Researcher: The target is a Knr4/Smi1-like domain-containing protein from Kingella.

Target sequence: MNNLPQIYCGYPVPADYRAFAQSLAAERRYDYPLHGTTFDLSLLPAAELVQIYLGKLPRYAFLQTVDFFKPLEFDCDSPKLGEEEVRHGLVIGSGNEGDLFINVHDGSVWIMYSDLFFERIANSFAALSAKMVLSFDFADWRDDAPQ

Starting binder: LSEETKGMSFEELKKEFDAEEALKIFKENFMEAFEEMYEKRLAKAGENAEEVKEKHEKKRAQVLEGFPDKLEEIRNQ

The two are predicted to dock like this:
Amino acid sequence: MNNLPQIYCGYPVPADYRAFAQSLAAERRYDYPLHGTTFDLSLLPAAELVQIYLGKLPRYAFLQTVDFFKPLEFDCDSPKLGEEEVRHGLVIGSGNEGDLFINVHDGSVWIMYSDLFFERIANSFAALSAKMVLSFDFADWRDDAPQ
Amino acid sequence: LSEETKGMSFEELKKEFDAEEALKIFKENFMEAFEEMYEKRLAKAGENAEEVKEKHEKKRAQVLEGFPDKLEEIRNQ
């Protein structure tokens, strides 16, 4: 099937994230603790992400935003996020408050909110995965979907 | 019209509209979501409301500068 690249924008895609995304038959939703509450994370299978990067499903505002807002000092908690790091962001899904991406320069996981605030929510995909709790797997909703 | 186009990228919009109209629609939809997020942050700000407002106003100015540059690029093609 379609695989995520091993190298994205000249940087390695984290191997654990890549294996995870390639193992998914469908979108999965997770509860993730953030700011004393619970965020709903949506993580997409590799096959769907490839379609987004081929331009067939460009629904994430993140992929279009960087063309309009050059060069910005992006509003983020810490560490500061550079323009190149944002431009090289690997979209992996969404939260209920924004677009979810990996900074391939260091493997950290971020949300870009619709007001262009950037927040690192995990230091790595492994760290994200350790705290997230499966809430729904769309493969179960579509039981007869090919795997 | 605006409900049909919400969430569409500029490139998607260009498939259905000419480039200037696509940019106008994209800007309107983007700014709507941008200001809605501000309203959410302000509602939660409590004592920090002025800081939230000041950060948003600075960011709005940066965002709004990007659209005239893109419009000029389109007109020069």

Modeller: Every structure and outcome here is a computed prediction, with no experimental measurement behind it.

Researcher: What does Leu23→Thr/Arg41→Phe do to the starting binder?

Modeller: It is predicted to destabilize the complex greatly, leaving no reliable binding arrangement. In the binder's second helix, Leu23 originally rests against target Phe68, while Arg41 forms a salt bridge with target Asp115 and lies against Phe117. Threonine offers less nonpolar surface and phenylalanine has no charge, so either swap could be responsible.

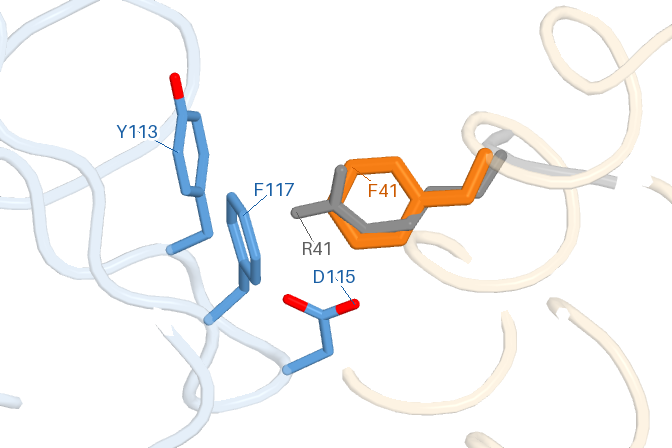
Arg41→Phe, overlaid on the earlier pose near Tyr113, Asp115 and Phe117, with the old side chain gray, the new one orange and target residues blue. The close-ups each come from a single predicted structure, whose polar contacts are dashed; only those that persist from model to model count as bonds in the text.

Researcher: And Leu23→Lys/Val63→Phe?

Modeller: The modelled interaction gets weaker. Lys23 loses leucine's contact with target Phe68, plausibly because a charged group suits that ring poorly. In the binder's third helix, Phe63 touches target Phe69 as valine does, but neighbouring binder Phe67 loses its own contact with that ring.

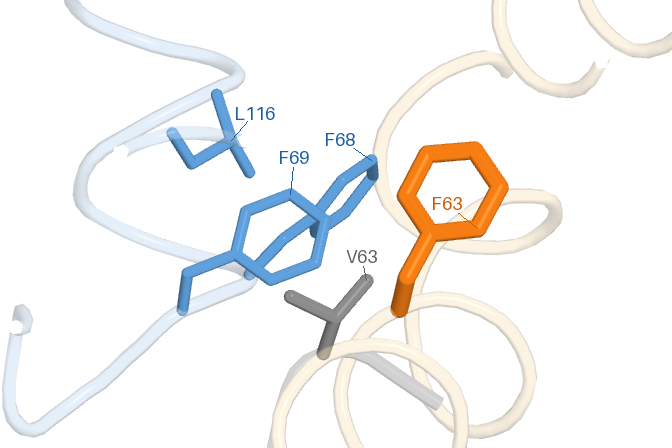
Val63→Phe beside target Phe68, Phe69 and Leu116.

Researcher: How does Ser9→Val/Glu12→Ala/Phe30→Arg fare?

Modeller: The predicted effect is strongly negative, and the binder's placement becomes uncertain. In the starting design, Ser9 and Glu12 touch target Gln64 and Pro58 respectively, and Phe30 sits against target Phe69 and Leu116. Putting arginine into that oily patch is a likely problem, though the swaps cannot be separated.

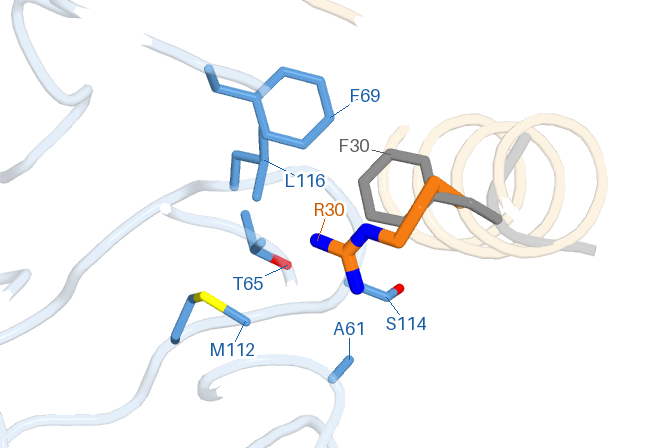
Phe30→Arg, overlaid on the earlier pose near target Phe69, Ser114 and Leu116.

Researcher: What about Glu12→Tyr/Arg41→Glu/Gln62→Arg?

Modeller: This mutant is predicted to be very harmful, and the binder shifts. Tyr12 keeps the contact with target Pro58, but Glu41 only grazes target Asp115, probably because repulsion replaces the salt bridge. Arg62 merely brushes target Leu72, which glutamine rests against, and binder Lys59 leaves target Leu116.

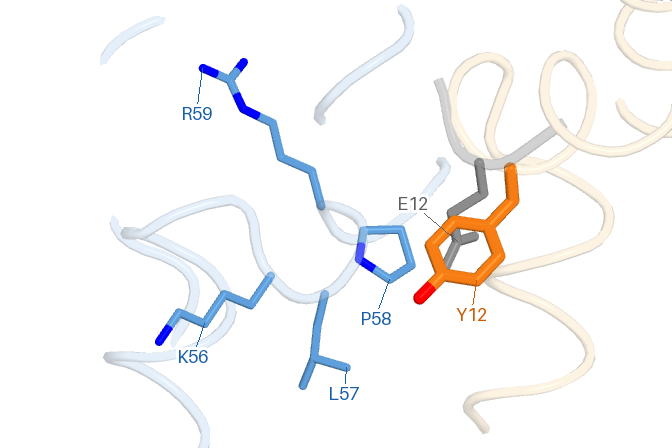
Glu12→Tyr beside target Lys56, Leu57, Pro58 and Arg59.

Researcher: What happens with Ser9→Ile/Phe34→Asp?

Modeller: It is predicted to be highly deleterious, with no dependable bound structure. Ser9 is a loop residue beside target Gln64, and Phe34, in the second helix, lies against target Asp115. Aspartate there would remove a broad ring and bring like charges together.

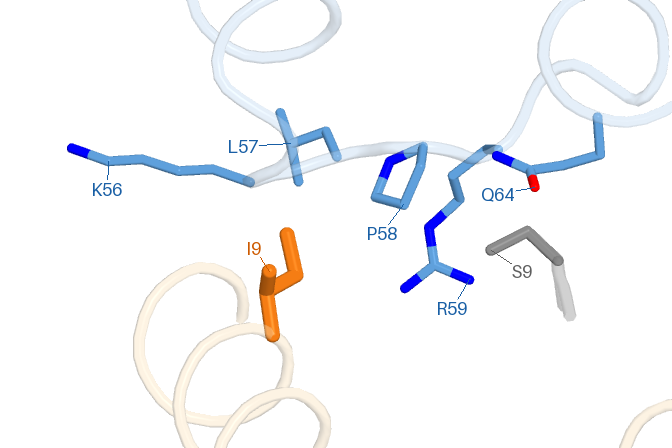
Ser9→Ile, overlaid on the earlier pose near target Pro58, Arg59 and Gln64.

Researcher: And with Glu11→Phe/Phe34→Lys/Lys55→Arg?

Modeller: The modelled interaction gets much weaker, and no convincing arrangement emerges. The original Glu11 hardly reaches target Gln64, and Arg55 retains the charge that pairs Lys55 with target Asp75. That points tentatively to position 34, where a charge complementary to target Asp115 may be no substitute for the ring.

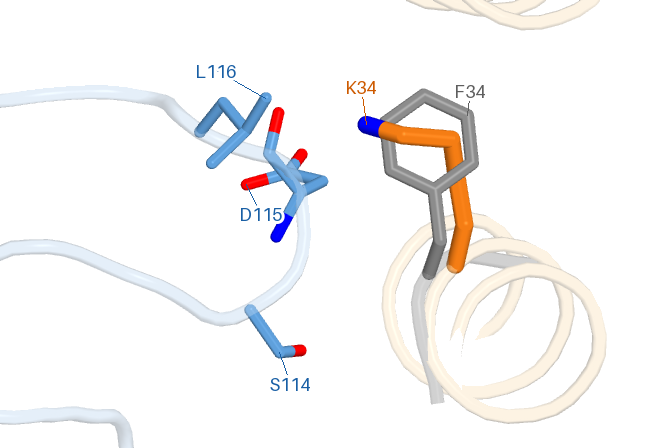
Phe34→Lys, overlaid on the earlier pose near target Ser114, Asp115 and Leu116.

Researcher: What is the prediction for Phe34→Gln/Met37→Leu/Val63→Met?

Modeller: A large negative effect, with the binder's position unresolved. All these swaps alter existing contacts: Phe34 with target Asp115, Met37 with target Tyr113 and Asp115, and Val63 with target Phe69. Losing the ring may matter again, but branched leucine or longer methionine could also fit badly.

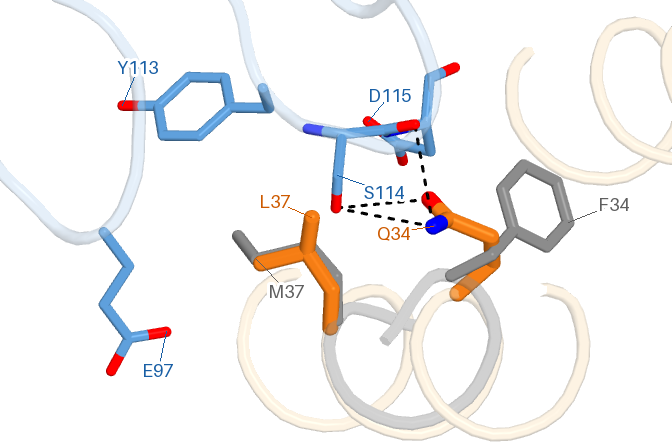
Met37→Leu and Phe34→Gln beside target Glu97, Tyr113, Ser114 and Asp115.

Researcher: How about Leu23→His/Arg41→Met/Phe67→Met?

Modeller: It is predicted to destabilize the complex severely, and no trustworthy placement remains. Methionine cannot reproduce Arg41's salt bridge with target Asp115. The other swaps disturb the binder's nonpolar cover, since Leu23 normally meets target Phe68 and Phe67 spans both Phe68 and Phe69.

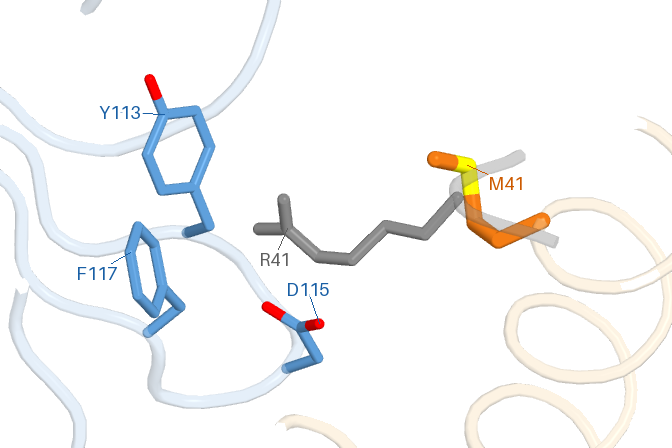
Arg41→Met, overlaid on the earlier pose near target Tyr113, Asp115 and Phe117.

Researcher: What does Arg41→Asn/Lys59→Tyr do?

Modeller: The predicted effect is very harmful, leaving the binding mode undefined. Binder Lys59 ordinarily forms salt bridges with target Asp75 and Asp115, hydrogen-bonds to the Asp115 backbone and touches Leu116. With Arg41 also gone, this acidic patch loses positive partners from both helices, which probably explains the result.

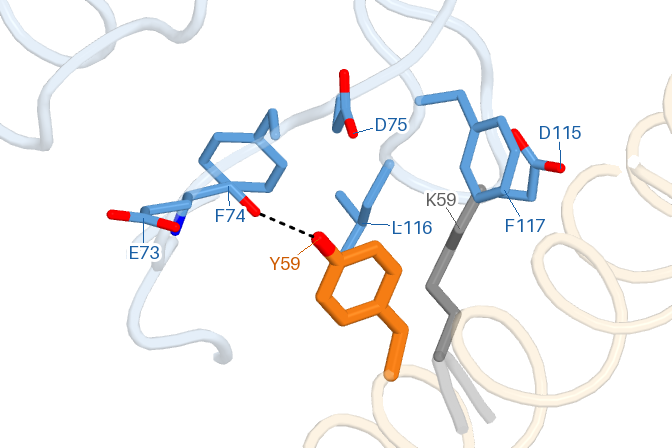
Lys59→Tyr beside target Glu73, Asp75, Asp115 and Leu116.

Researcher: And Phe10→His/Lys15→Arg/Gln62→Glu?

Modeller: It is predicted to be deleterious. In the first helix, His10 loses phenylalanine's contact with target Phe68, and position 15 stays off the interface. Glu62 only skims target Leu72, perhaps repelled by nearby Glu73, and binder Lys59 loses its hydrogen bond to the target backbone. Binder Phe26 and Met37 gain contacts with target Gln64 and Glu97, apparently without compensating.

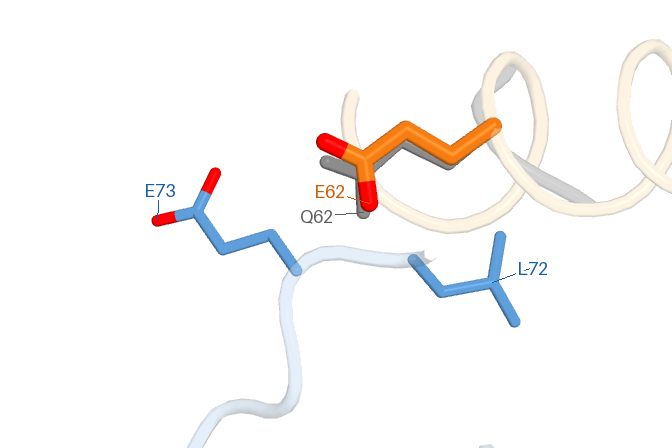
Gln62→Glu beside target Leu72 and Glu73.

Researcher: How does Arg41→Pro/Gln62→Ile turn out?

Modeller: The modelled interaction weakens sharply, with no credible bound arrangement. Proline removes the salt bridge to target Asp115 and may distort the second helix. That could mask whatever isoleucine does in place of glutamine against target Leu72.

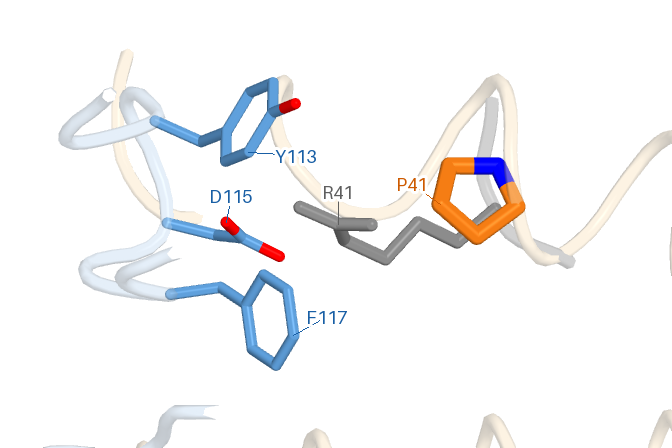
Arg41→Pro, overlaid on the earlier pose near target Tyr113, Asp115 and Phe117.

Researcher: What about Phe26→Met/Val63→Ala?

Modeller: It is predicted to be neutral, so the starting binder remains the best design so far. Met26 gives up the contact with target Phe68, and Ala63 scarcely reaches target Phe69. The binder shifts: Lys70 leaves target Phe68 and Lys59 loses its backbone hydrogen bond, but Lys55 and Lys58 gain salt bridges with target Asp77 and Asp75. These may offset the losses.

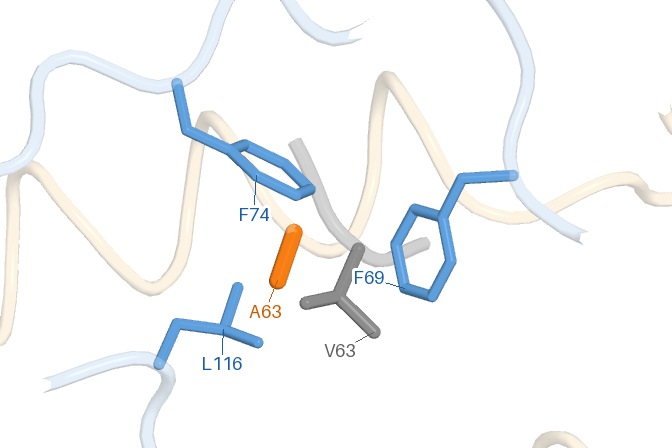
Val63→Ala beside target Phe69, Phe74 and Leu116.

Researcher: And Phe34→Arg/Lys55→Pro/Lys70→Ile?

Modeller: This mutant is predicted to be strongly destabilizing, and the binder has no well-defined position. It removes the ring lying against target Asp115, the lysine paired with target Asp75 and the lysine resting on target Phe68. Proline may also disrupt the third helix, so the cause is ambiguous.

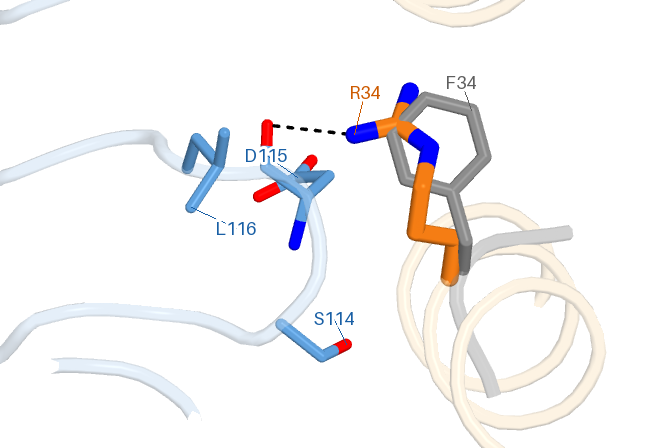
Phe34→Arg beside target Ser114, Asp115 and Leu116.

Researcher: What happens with Glu11→Asp/Lys55→Leu?

Modeller: It is predicted to be harmless but no improvement, so it is not kept. Asp11 stays peripheral, and Leu55 only brushes target Asp75 and Cys76, suggesting that Lys55's salt bridge is dispensable. Binder Phe34 and Met37 gain contacts with target Leu116 and Glu97, while Arg41 and Lys59 loosen their hold on target Asp115.

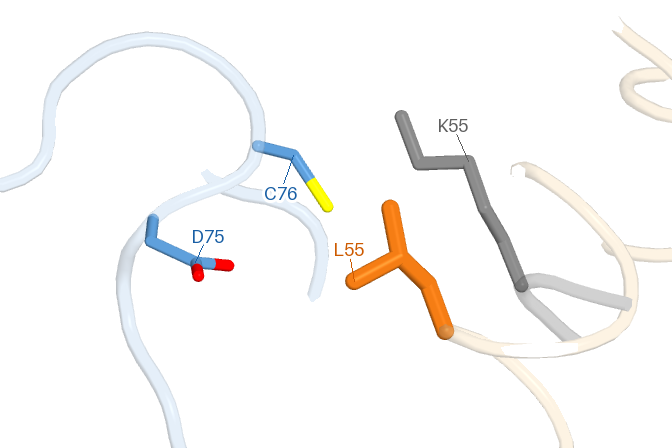
Lys55→Leu beside target Asp75 and Cys76.

Researcher: How does Phe26→Tyr/Met37→Gln fare?

Modeller: It is predicted to be beneficial and becomes the best design so far. Tyr26 keeps a ring against target Phe68. Gln37 retains methionine's contacts with target Tyr113 and Asp115 and adds Ser114, so an amide may suit this polar spot. Binder Phe34 also reaches target Leu116, though Arg41 lies less closely against Asp115. Neither swap can be credited alone.

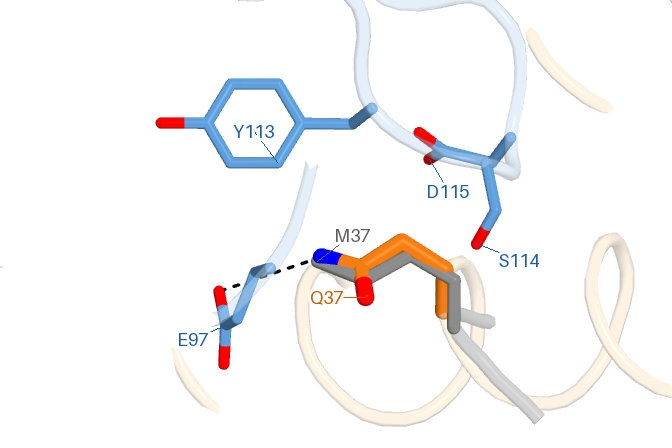
Met37→Gln beside target Glu97, Tyr113, Ser114 and Asp115.

Researcher: On that design, what does Asp18→Pro/Gln62→Met/Glu65→Lys do?

Modeller: It is predicted to stabilize the complex, and these swaps are kept too. Gln62 only grazes target Pro71, Leu72 and Glu73 in the parent, whereas Met62 settles against Phe69, Leu72 and Glu73, plausibly helped by its flexible nonpolar chain. Binder Lys58 and Lys59 reach target Glu73, and Lys59 also meets Phe74, while Lys55 loses its salt bridge with Asp75. Pro18 and Lys65 make no lasting target contact, but could help through loop rigidity or overall charge.

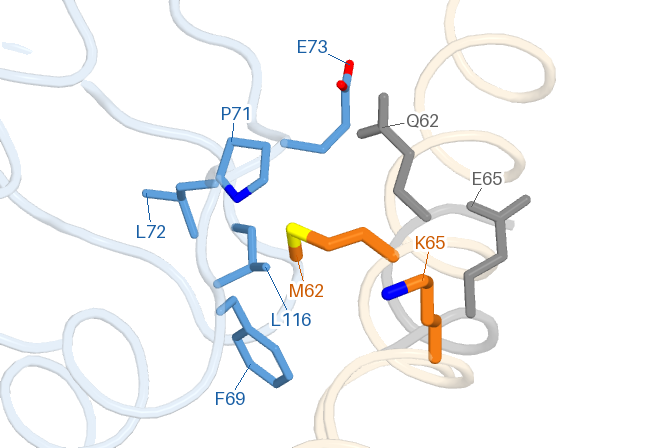
Gln62→Met and Glu65→Lys with target Phe69, Pro71, Leu72, Glu73 and Leu116.

Researcher: Which design is best overall?

Modeller: The one carrying Asp18→Pro/Phe26→Tyr/Met37→Gln/Gln62→Met/Glu65→Lys. Its modelled interaction is much stronger than the starting binder's, and its interface is predicted with confidence.

Final sequence: LSEETKGMSFEELKKEFPAEEALKIYKENFMEAFEEQYEKRLAKAGENAEEVKEKHEKKRAMVLKGFPDKLEEIRNQ

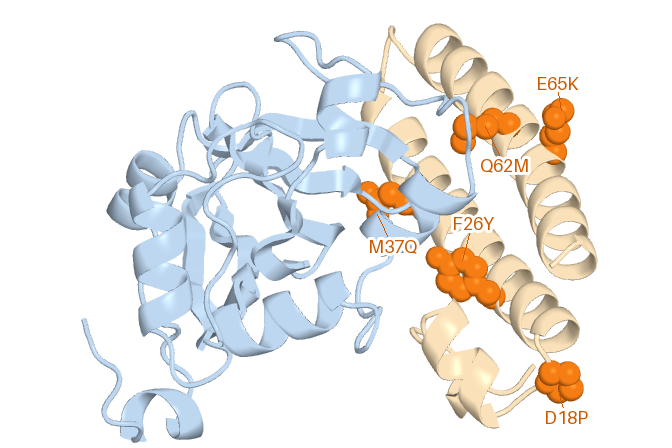
The final complex, with the target pale blue, the binder pale orange and the changed side chains as orange spheres.

Researcher: What does this target want from a binder?

Modeller: The predictions favor nonpolar and aromatic cover for target Phe68, Phe69 and Leu72, supplied by binder Phe10, Leu23, Tyr26, Phe30, Met62, Val63 and Phe67. Around target Asp115, they favor a ring at binder position 34, glutamine at 37 and positive side chains at 41 and 59, with Arg41 pairing with Asp115 and Lys59 with Asp75. Binder positions 11 and 55 look more tolerant, and the swaps at 26 and 63 suggest some flexibility there.

The predictions argue against replacing Arg41, putting polar or charged residues at binder positions 23, 30 or 34, and placing acidic groups opposite the target's own. Proline within the contacting helices also looks risky. Because every mutant combines swaps, each preference at a single position remains an inference.